Engineer: How can an antibody grip a surface that mixes exposed isoleucines, polar strands and charged loops? The target is an Ig-like C2-type domain of human palladin: PHFLQAPGDLTVQEGKLCRMDCKVSGLPTPDLSWQLDGKPVRPDSAHKMLVRENGVHSLIIEPVTSRDAGIYTCIATNRAGQNSFSLELVVA

The starting Fv, numbered sequentially along each chain, is: VH: QVQLVQSGAEVKKPGASVKVSCKAFGYISTLLAFHWVRQAPGQGLEWVGWIIPGSGRTNYAQKFQGRVTMTRDTSISTAYMELSRLRSDDTAVYYCARRTDTIVALAIWGQGTMVTVSS VL: DIQMTQSPSSVSASVGDRVTIACRASESVEYLHNWYQQRPGKAPQLLIYAASFLQSGVPSRFSGSGSGTDFTLTINSLQPEDFATYYCQQSYDTPLTFGGGTKLEIK

Predicted complex (target, then binder):
């Protein structure tokens, strides 16, 4: 899999919305997972993972808290291999 | 081609501290951690923690919390691990390791640094 | 913490044999599972990442399989250089944890 677009580092104010969009190609369609500081990000009311059109995937965090700050890694895996990118989220 | 080169072997007394360095040659993102892994003689591998070179963020295994300090100097692409209040069961080879940009496995390893703690 | 249990702890085998090593995680690690080879006196070297993918330069006689909690490393047609210790490891959650190792010895 290949990341055609990936977000860079972000700064978001506490209590606001953070949206991390990436565009992924590859066949078969890759599975994506997200980690924060090496720990899996689990979906819940404040952390949503969306699959959108044309290979776009989103991690949406609302409301952002100080516990959400750190290094995010998005990992894409299919039978052709693995790829990833990382970014830092700073919560102001 | 990324390489990790570590400082030389150390012999210490119980109660002392040791600081091991790990210099990276070649470029990997400052968002990717330097991991530290140790191996006591005849034993398996044990993760100590990591430091993110860009931000300085650290994550230590609970066993080492309070005794380990990881730092870095980005101007020379070097990470450090300092372990204090040494005891004989800290005798081990200490490795630094990193992932590549694309995979999350530890693909790149330093040669290891033997730390011997003897009374 | 996610415990990684390897079996067997040691294996005696001959050149040309097929060897299978098992690794079980105490909870699902999805596909974030790796295998390393360590020759005596050397640093570990990555063999398999993402459960089943060979690291660059690793011979095709090595293969990995599994997902979730149960993983295997298979070595087909052992060569003299394969006599080493093998470790599994999960990258799913910190602390990163390794299996206890499997020492592969010449019979």
């Amino acid at each position: 899999p290949h990341f055609l677009q990936a977000p860079g580092d972000l700064t978001v104010q506490e209590g606001k919305l953070c949206r991390m969009d990436c565009k992924v190609s590859g066949l078969p369609t890759p599975d994506l997972s997200w980690q924060l500081d090496g720990k899996p990000v689990r979906p819940d009311s404040a952390h949503k993972m969306l699959v959108r059109e044309n290979g776009v995937h989103s991690l949406i965090i609302e409301p952002v808290t100080s516990r959400d700050a750190g290094i995010y890694t998005c990992i894409a895996t299919n039978r052709a291999g693995q790829n990833s990118f990382s970014l830092e989220l700073v919560v102001a | 081609q990324v390489q990790l080169v570590q400082s030389g072997a150390e012999v210490k007394k119980p109660g002392a501290s040791v600081k091991v360095s790990c210099k990276a040659f070649g470029y990997i993102s400052t968002l990717l951690a330097f991991h530290w892994v140790r191996q006591a003689p005849g034993q398996g591998l044990e993760w100590v923690g990591w430091i993110i070179p860009g931000s300085g963020r650290t994550n230590y295994a609970q066993k080492f919390q309070g005794r380990v300090t990881m730092t870095r100097d980005t101007s020379i692409s070097t990470a450090y691990m300092e372990l204090s209040r040494l005891r004989s069961d800290d005798t081990a080879v200490y490795y630094c390791a990193r992932r590549t940009d694309t995979i999350v496995a530890l693909a790149i390893w330093g040669q290891g640094t033997m730390v011997t703690v003897s009374s | 913490d996610i415990q990684m249990t390897q079996s067997p702890s040691s294996v005696s085998a001959s050149v040309g044999d097929r060897v299978t090593i098992a690794c079980r995680a105490s909870e699902s690690v999805e596909y974030l599972h790796n295998w390393y080879q360590q020759r005596p006196g050397k640093a570990p070297q990555l063999l398999i990442y993402a459960a089943s993918f060979l690291q660059s330069g690793v011979p095709s006689r090595f293969s990995g399989s599994g997902s979730g909690t149960d993983f295997t490393l298979t070595i087909n047609s052992l060569q003299p250089e394969d006599f080493a210790t093998y470790y599994c490891q999960q990258s799913y959650d910190t602390p990163l944890t390794f299996g206890g190792g499997t020492k592969l010895e010449i019979k």

Analyst: It has to cover the hydrophobic patches while finding partners for the polar groups it buries. All structures and binding changes here are computed, not measured. Binder residues are labelled heavy-chain or light-chain; the rest are palladin's. The best design so far is the reference.

Engineer: What does heavy-chain p.Arg99Lys / light-chain p.Tyr49Glu do? The arginine hydrogen-bonds to Ser84, and the tyrosine grazes Gln82.

Analyst: By the model, this variant is far less likely to bind. No reliable pose emerges, leaving the cause open.

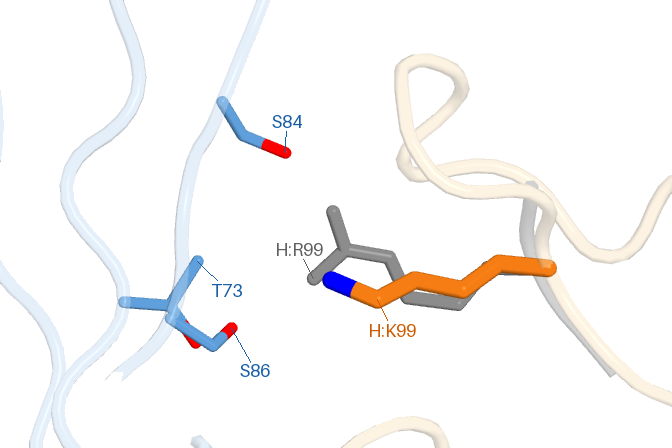
Heavy-chain p.Arg99Lys near Ser84 and Ser86, with the old side chain gray, the new orange and target residues blue. Each close-up shows one of several predicted models, with close polar atoms joined by dashes; the discussion ignores those that don't recur across predictions.

Engineer: And light-chain p.Tyr49Phe/p.Thr94Ala? That tyrosine borders Gln82, while the CDR-L3 threonine hydrogen-bonds to Gly38 and Lys39.

Analyst: Predicted binding becomes far less likely, with no dependable pose. Alanine may be too small to hold that loop.

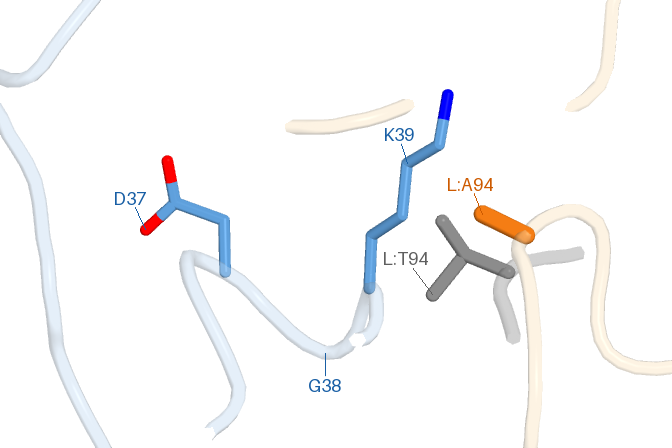
Light-chain p.Thr94Ala beside Gly38 and Lys39.

Engineer: Take heavy-chain p.Ile52Val/p.Arg99His with light-chain p.Tyr49Asn/p.Tyr92Asn. The first three originals meet Ile71, Ser84 and Gln82 respectively; the last touches Gln35 and Pro40.

Analyst: The model finds it about as likely to bind, so the reference stays. The Ser84 bond and Pro40 packing disappear, but light-chain Asn49 hydrogen-bonds to Gln82, perhaps compensating.

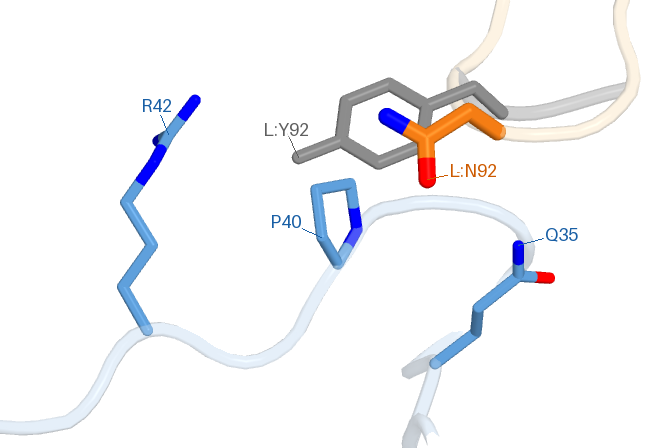
Light-chain p.Tyr92Asn with Gln35 and Pro40.

Engineer: What about heavy-chain p.Thr102Leu / light-chain p.Asp93Pro? The threonine rests on Asn83 and pairs backbones with Ser84; the aspartate salt-bridges Lys39.

Analyst: It is far less likely to bind, by the model, and cannot be placed confidently. Proline removes a charge and may distort CDR-L3, though either swap could be responsible.

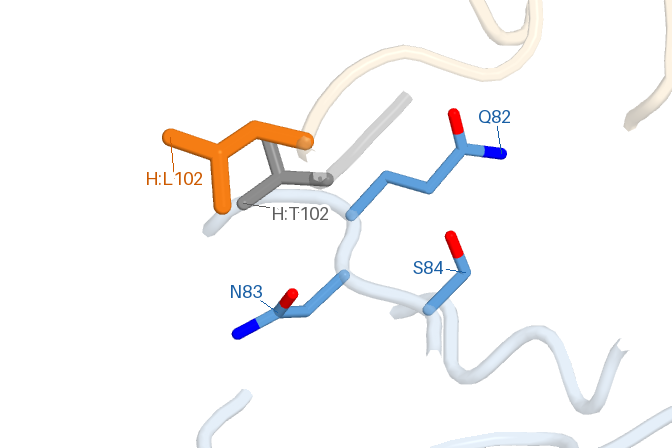
Heavy-chain p.Thr102Leu beside Asn83 and Ser84.

Engineer: Consider heavy-chain p.Arg57Lys / light-chain p.Leu32Phe. The arginine salt-bridges Asp37 and lies against Gly70 and Ile71; the leucine touches Ile75.

Analyst: The prediction makes binding less likely. Lysine keeps the bridge but loses Gly70 and Ile71, while phenylalanine adds Ser33. Lost packing or extra bulk might explain it.

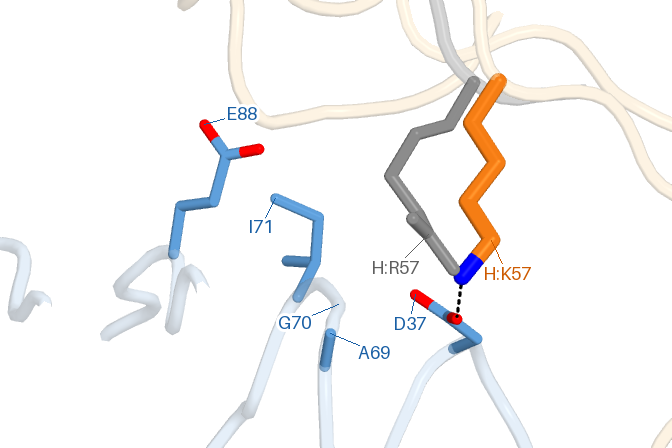
Heavy-chain p.Arg57Lys near Asp37, Gly70 and Ile71.

Engineer: And heavy-chain p.Arg57Asp / light-chain p.Tyr92Leu, changing partners of Asp37 and Pro40?

Analyst: Binding is far less likely in the model, with no trustworthy pose. An acid facing Asp37 plausibly turns attraction into repulsion.

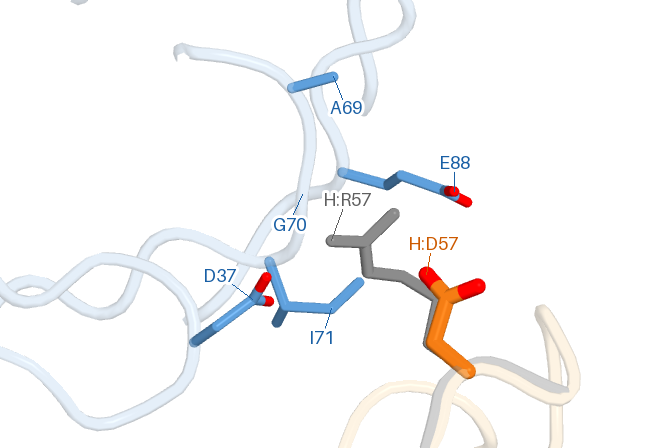
Heavy-chain p.Arg57Asp laid onto the reference pose near Asp37 and Glu88.

Engineer: How about light-chain p.Ala50Leu/p.Ser91Ala? The alanine touches Gln82, and the serine has a backbone hydrogen bond to Gln35.

Analyst: This one is modelled as less likely to bind. Leucine still meets Gln82, but that Gln35 bond goes, and heavy-chain Thr102 loses its backbone pairing with Ser84. New contacts elsewhere suggest the antibody shifts.

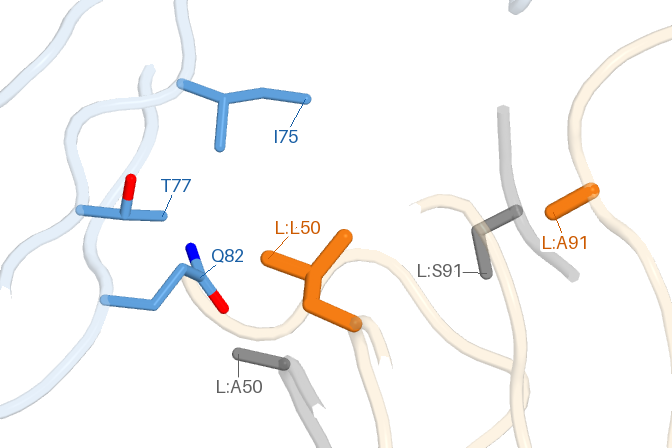
Light-chain p.Ala50Leu/p.Ser91Ala with Ile75, Thr77 and Gln82.

Engineer: What of heavy-chain p.Leu31Gly/p.Arg99Ser? The leucine covers Ser86 and Leu87; the arginine bonds to Ser84.

Analyst: The model rates it far less likely to bind. Glycine only brushes Ser86, and serine makes no lasting contact. Both seem too short to engage this strand.

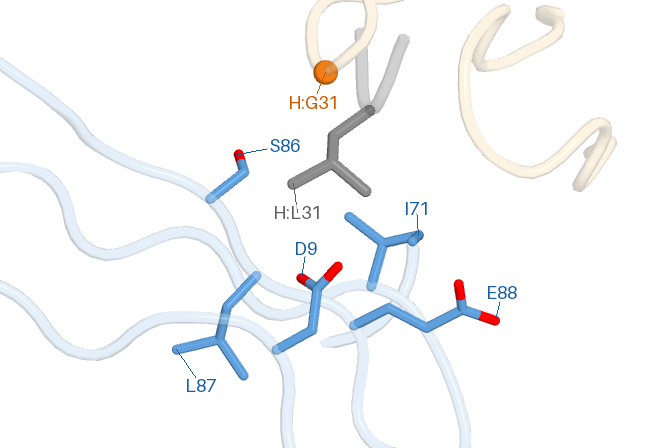
Heavy-chain p.Leu31Gly near Ser86 and Leu87.

Engineer: And heavy-chain p.Val104Ile / light-chain p.Phe53Ser? The valine touches Ile75 and has a backbone bond to Gln82; the phenylalanine covers Arg79 through Gly81.

Analyst: It is more likely to bind, by the model, and both swaps enter the reference. Isoleucine keeps both contacts, while serine hardly reaches the loop. The extra carbon may fit Ile75 better, but the contacts alone don't explain the gain.

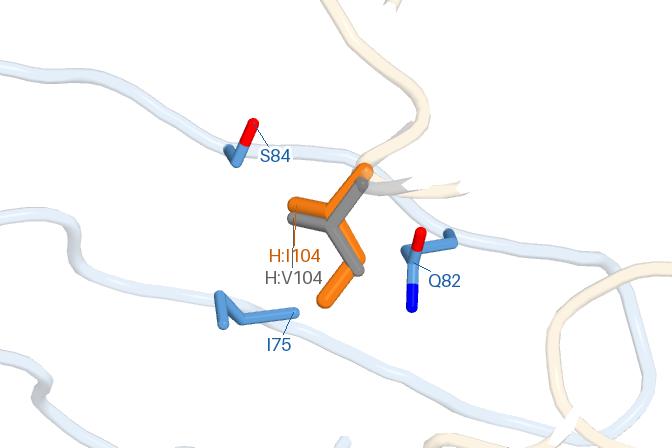
Heavy-chain p.Val104Ile beside Ile75 and Gln82.

Engineer: Take heavy-chain p.Arg57Lys/p.Asn59Asp/p.Thr102Arg with light-chain p.Tyr92Glu. The arginine and asparagine engage Asp37, the threonine Ser84, and the tyrosine Gln35 and Pro40.

Analyst: Computed binding is far less likely, and the pose is unresolved. Another acid near Asp37, or crowding near Ser84, could contribute.

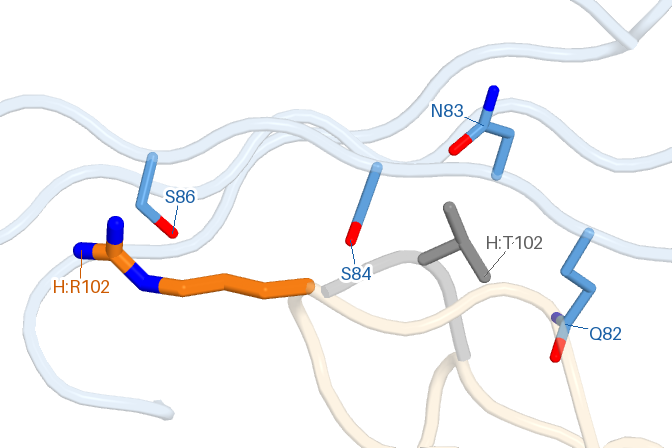
Heavy-chain p.Thr102Arg near Asn83 and Ser84.

Engineer: What happens with heavy-chain p.Ile104Ser / light-chain p.Asp93Ile, replacing partners of Ile75 and Lys39?

Analyst: It comes out far less likely to bind in the prediction, without a credible pose. It probably sacrifices both hydrophobic packing and a salt bridge.

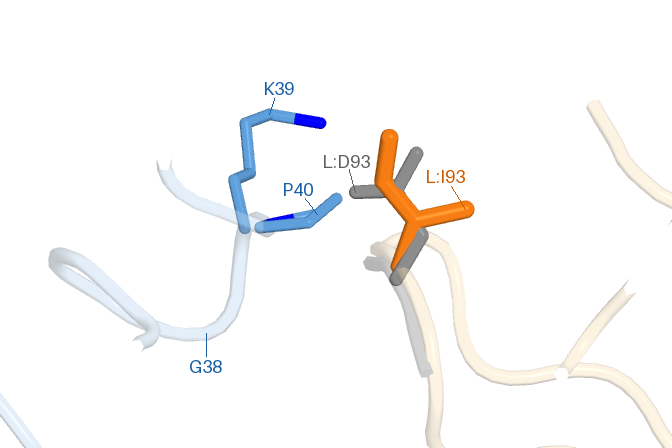
Light-chain p.Asp93Ile laid onto the reference pose beside Lys39 and Pro40.

Engineer: And heavy-chain p.Gly54Arg / light-chain p.Thr94Ile? The glycine has no stable contact; the threonine bonds to Gly38 and Lys39.

Analyst: The model makes binding more likely, so this becomes the reference. Arginine salt-bridges Asp9 and Glu88 from CDR-H2. Isoleucine loses the hydrogen bonds but lies against Gly38 and Lys39. The new charge pairs may outweigh that loss, though neither swap appears alone.

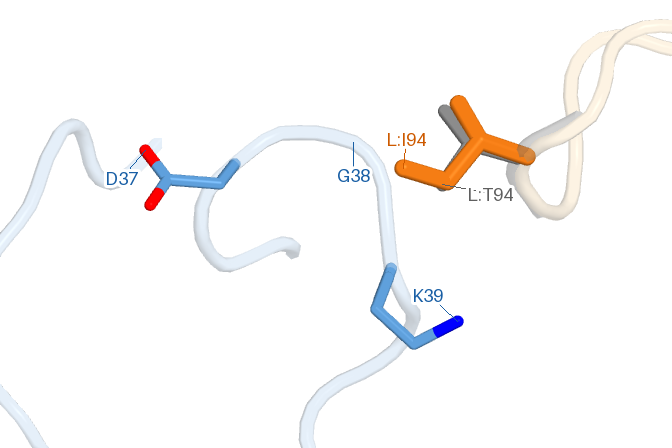
Light-chain p.Thr94Ile beside Gly38 and Lys39.

Engineer: Consider heavy-chain p.Arg57Lys with light-chain p.Glu30Arg/p.Tyr31Ser/p.His33Leu. In order, the originals bridge Asp37, graze Ser33, rest on Thr77 and touch nothing consistently.

Analyst: Modelled binding is about equally likely, and the reference stands. Lysine retains Asp37, light-chain Arg30 bridges target Asp31, and serine largely releases Thr77. Gain and loss may cancel.

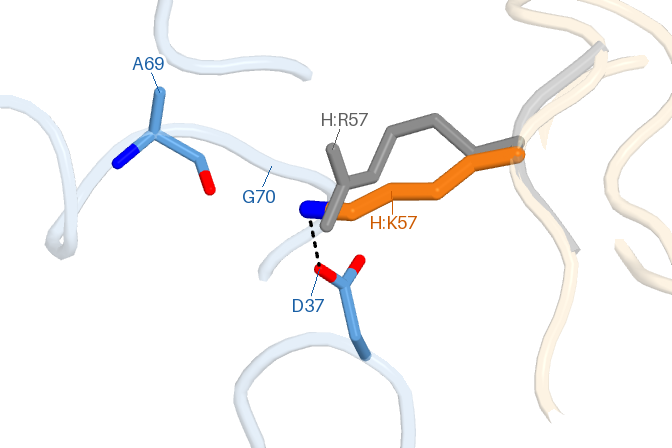
Heavy-chain p.Arg57Lys with Asp37, Ala69 and Gly70.

Engineer: How about heavy-chain p.Arg99His/p.Thr102Arg with light-chain p.Tyr92Ile/p.Ile94Trp? The first two originals bond to Ser84; the others cover Gly38 through Pro40.

Analyst: By the model, it is far less likely to bind and has no convincing pose. Bulky replacements may crowd both patches.

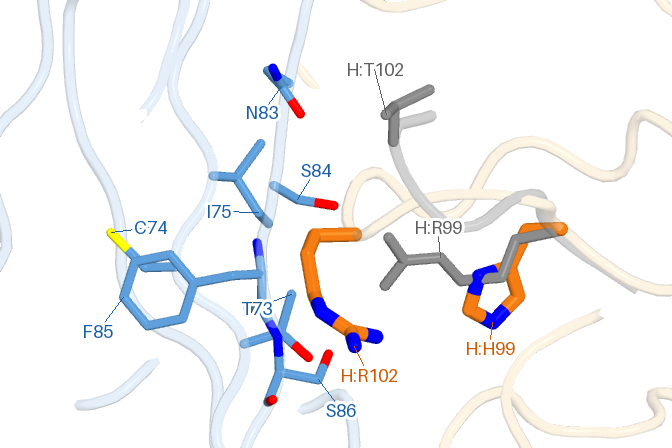
Heavy-chain p.Arg99His/p.Thr102Arg laid onto the reference pose near Asn83, Ser84 and Ser86.

Engineer: And heavy-chain p.Arg57Lys/p.Thr100Pro with light-chain p.Tyr31Lys/p.Leu96Trp? The arginine bridges Asp37 and the tyrosine touches Thr77; the other two lack persistent target contacts.

Analyst: It is predicted more likely to bind, and all four swaps carry forward. Heavy-chain Lys57 keeps Asp37 and bonds to the Ala69 backbone, while light-chain Lys31 retains Thr77. Heavy-chain Arg99 adds a bond to Ser86 and light-chain Ile94 pairs backbones with Gly38, although heavy-chain Thr102 loses one Ser84 bond. Proline and tryptophan make no steady contact with palladin, so any contribution may come through loop shape.

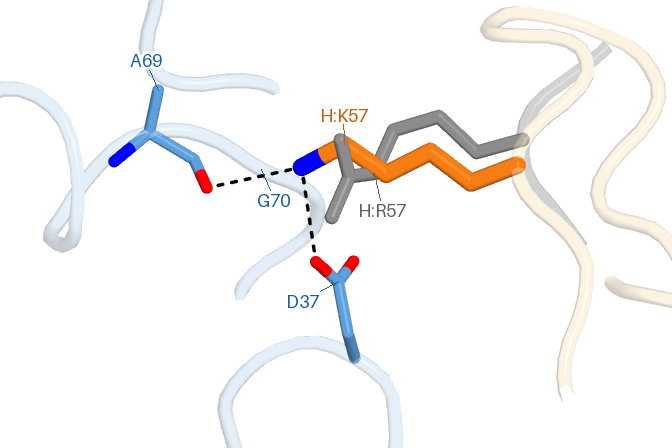
Heavy-chain p.Arg57Lys near Asp37, Ala69 and Gly70.

Engineer: Which design is best overall?

Analyst: This last reference, which has a confidently modelled interface and is predicted far more likely to bind than the start: VH: QVQLVQSGAEVKKPGASVKVSCKAFGYISTLLAFHWVRQAPGQGLEWVGWIIPRSGKTNYAQKFQGRVTMTRDTSISTAYMELSRLRSDDTAVYYCARRPDTIIALAIWGQGTMVTVSS VL: DIQMTQSPSSVSASVGDRVTIACRASESVEKLHNWYQQRPGKAPQLLIYAASSLQSGVPSRFSGSGSGTDFTLTINSLQPEDFATYYCQQSYDIPWTFGGGTKLEIK

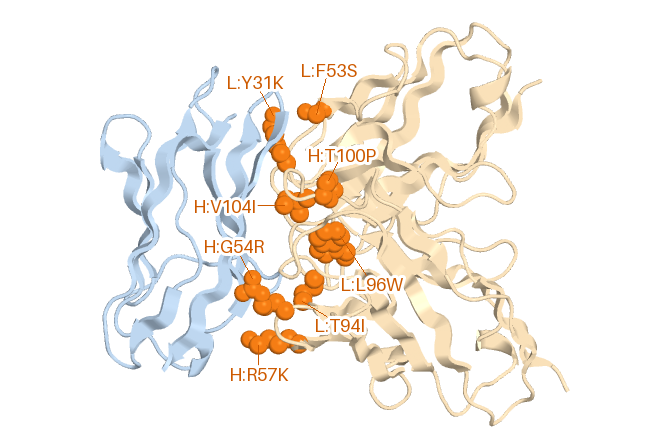
The final complex, with palladin pale blue, the binder pale orange and changed side chains as orange spheres.

Engineer: So what does this target want?

Analyst: The predictions favor complementary charges: heavy-chain Arg54 against Asp9 and Glu88, lysine or arginine at heavy-chain 57 against Asp37, and light-chain Asp93 against Lys39. They favor aliphatic side chains at heavy-chain 31 and 52 around Ile71, and at heavy-chain 104 and light-chain 32 over Ile75. Hydrogen bonds, many through backbone, tie heavy-chain Arg99 and Thr102 to Ser84, and light-chain 91 through 94 to Gln35 and the Gly38 loop.

They disfavor acids near Asp37, bulk at heavy-chain 102, losing light-chain Asp93, and tiny residues at heavy-chain 31 or 104 or light-chain 94. Every variant combines swaps, so each positional preference remains an inference.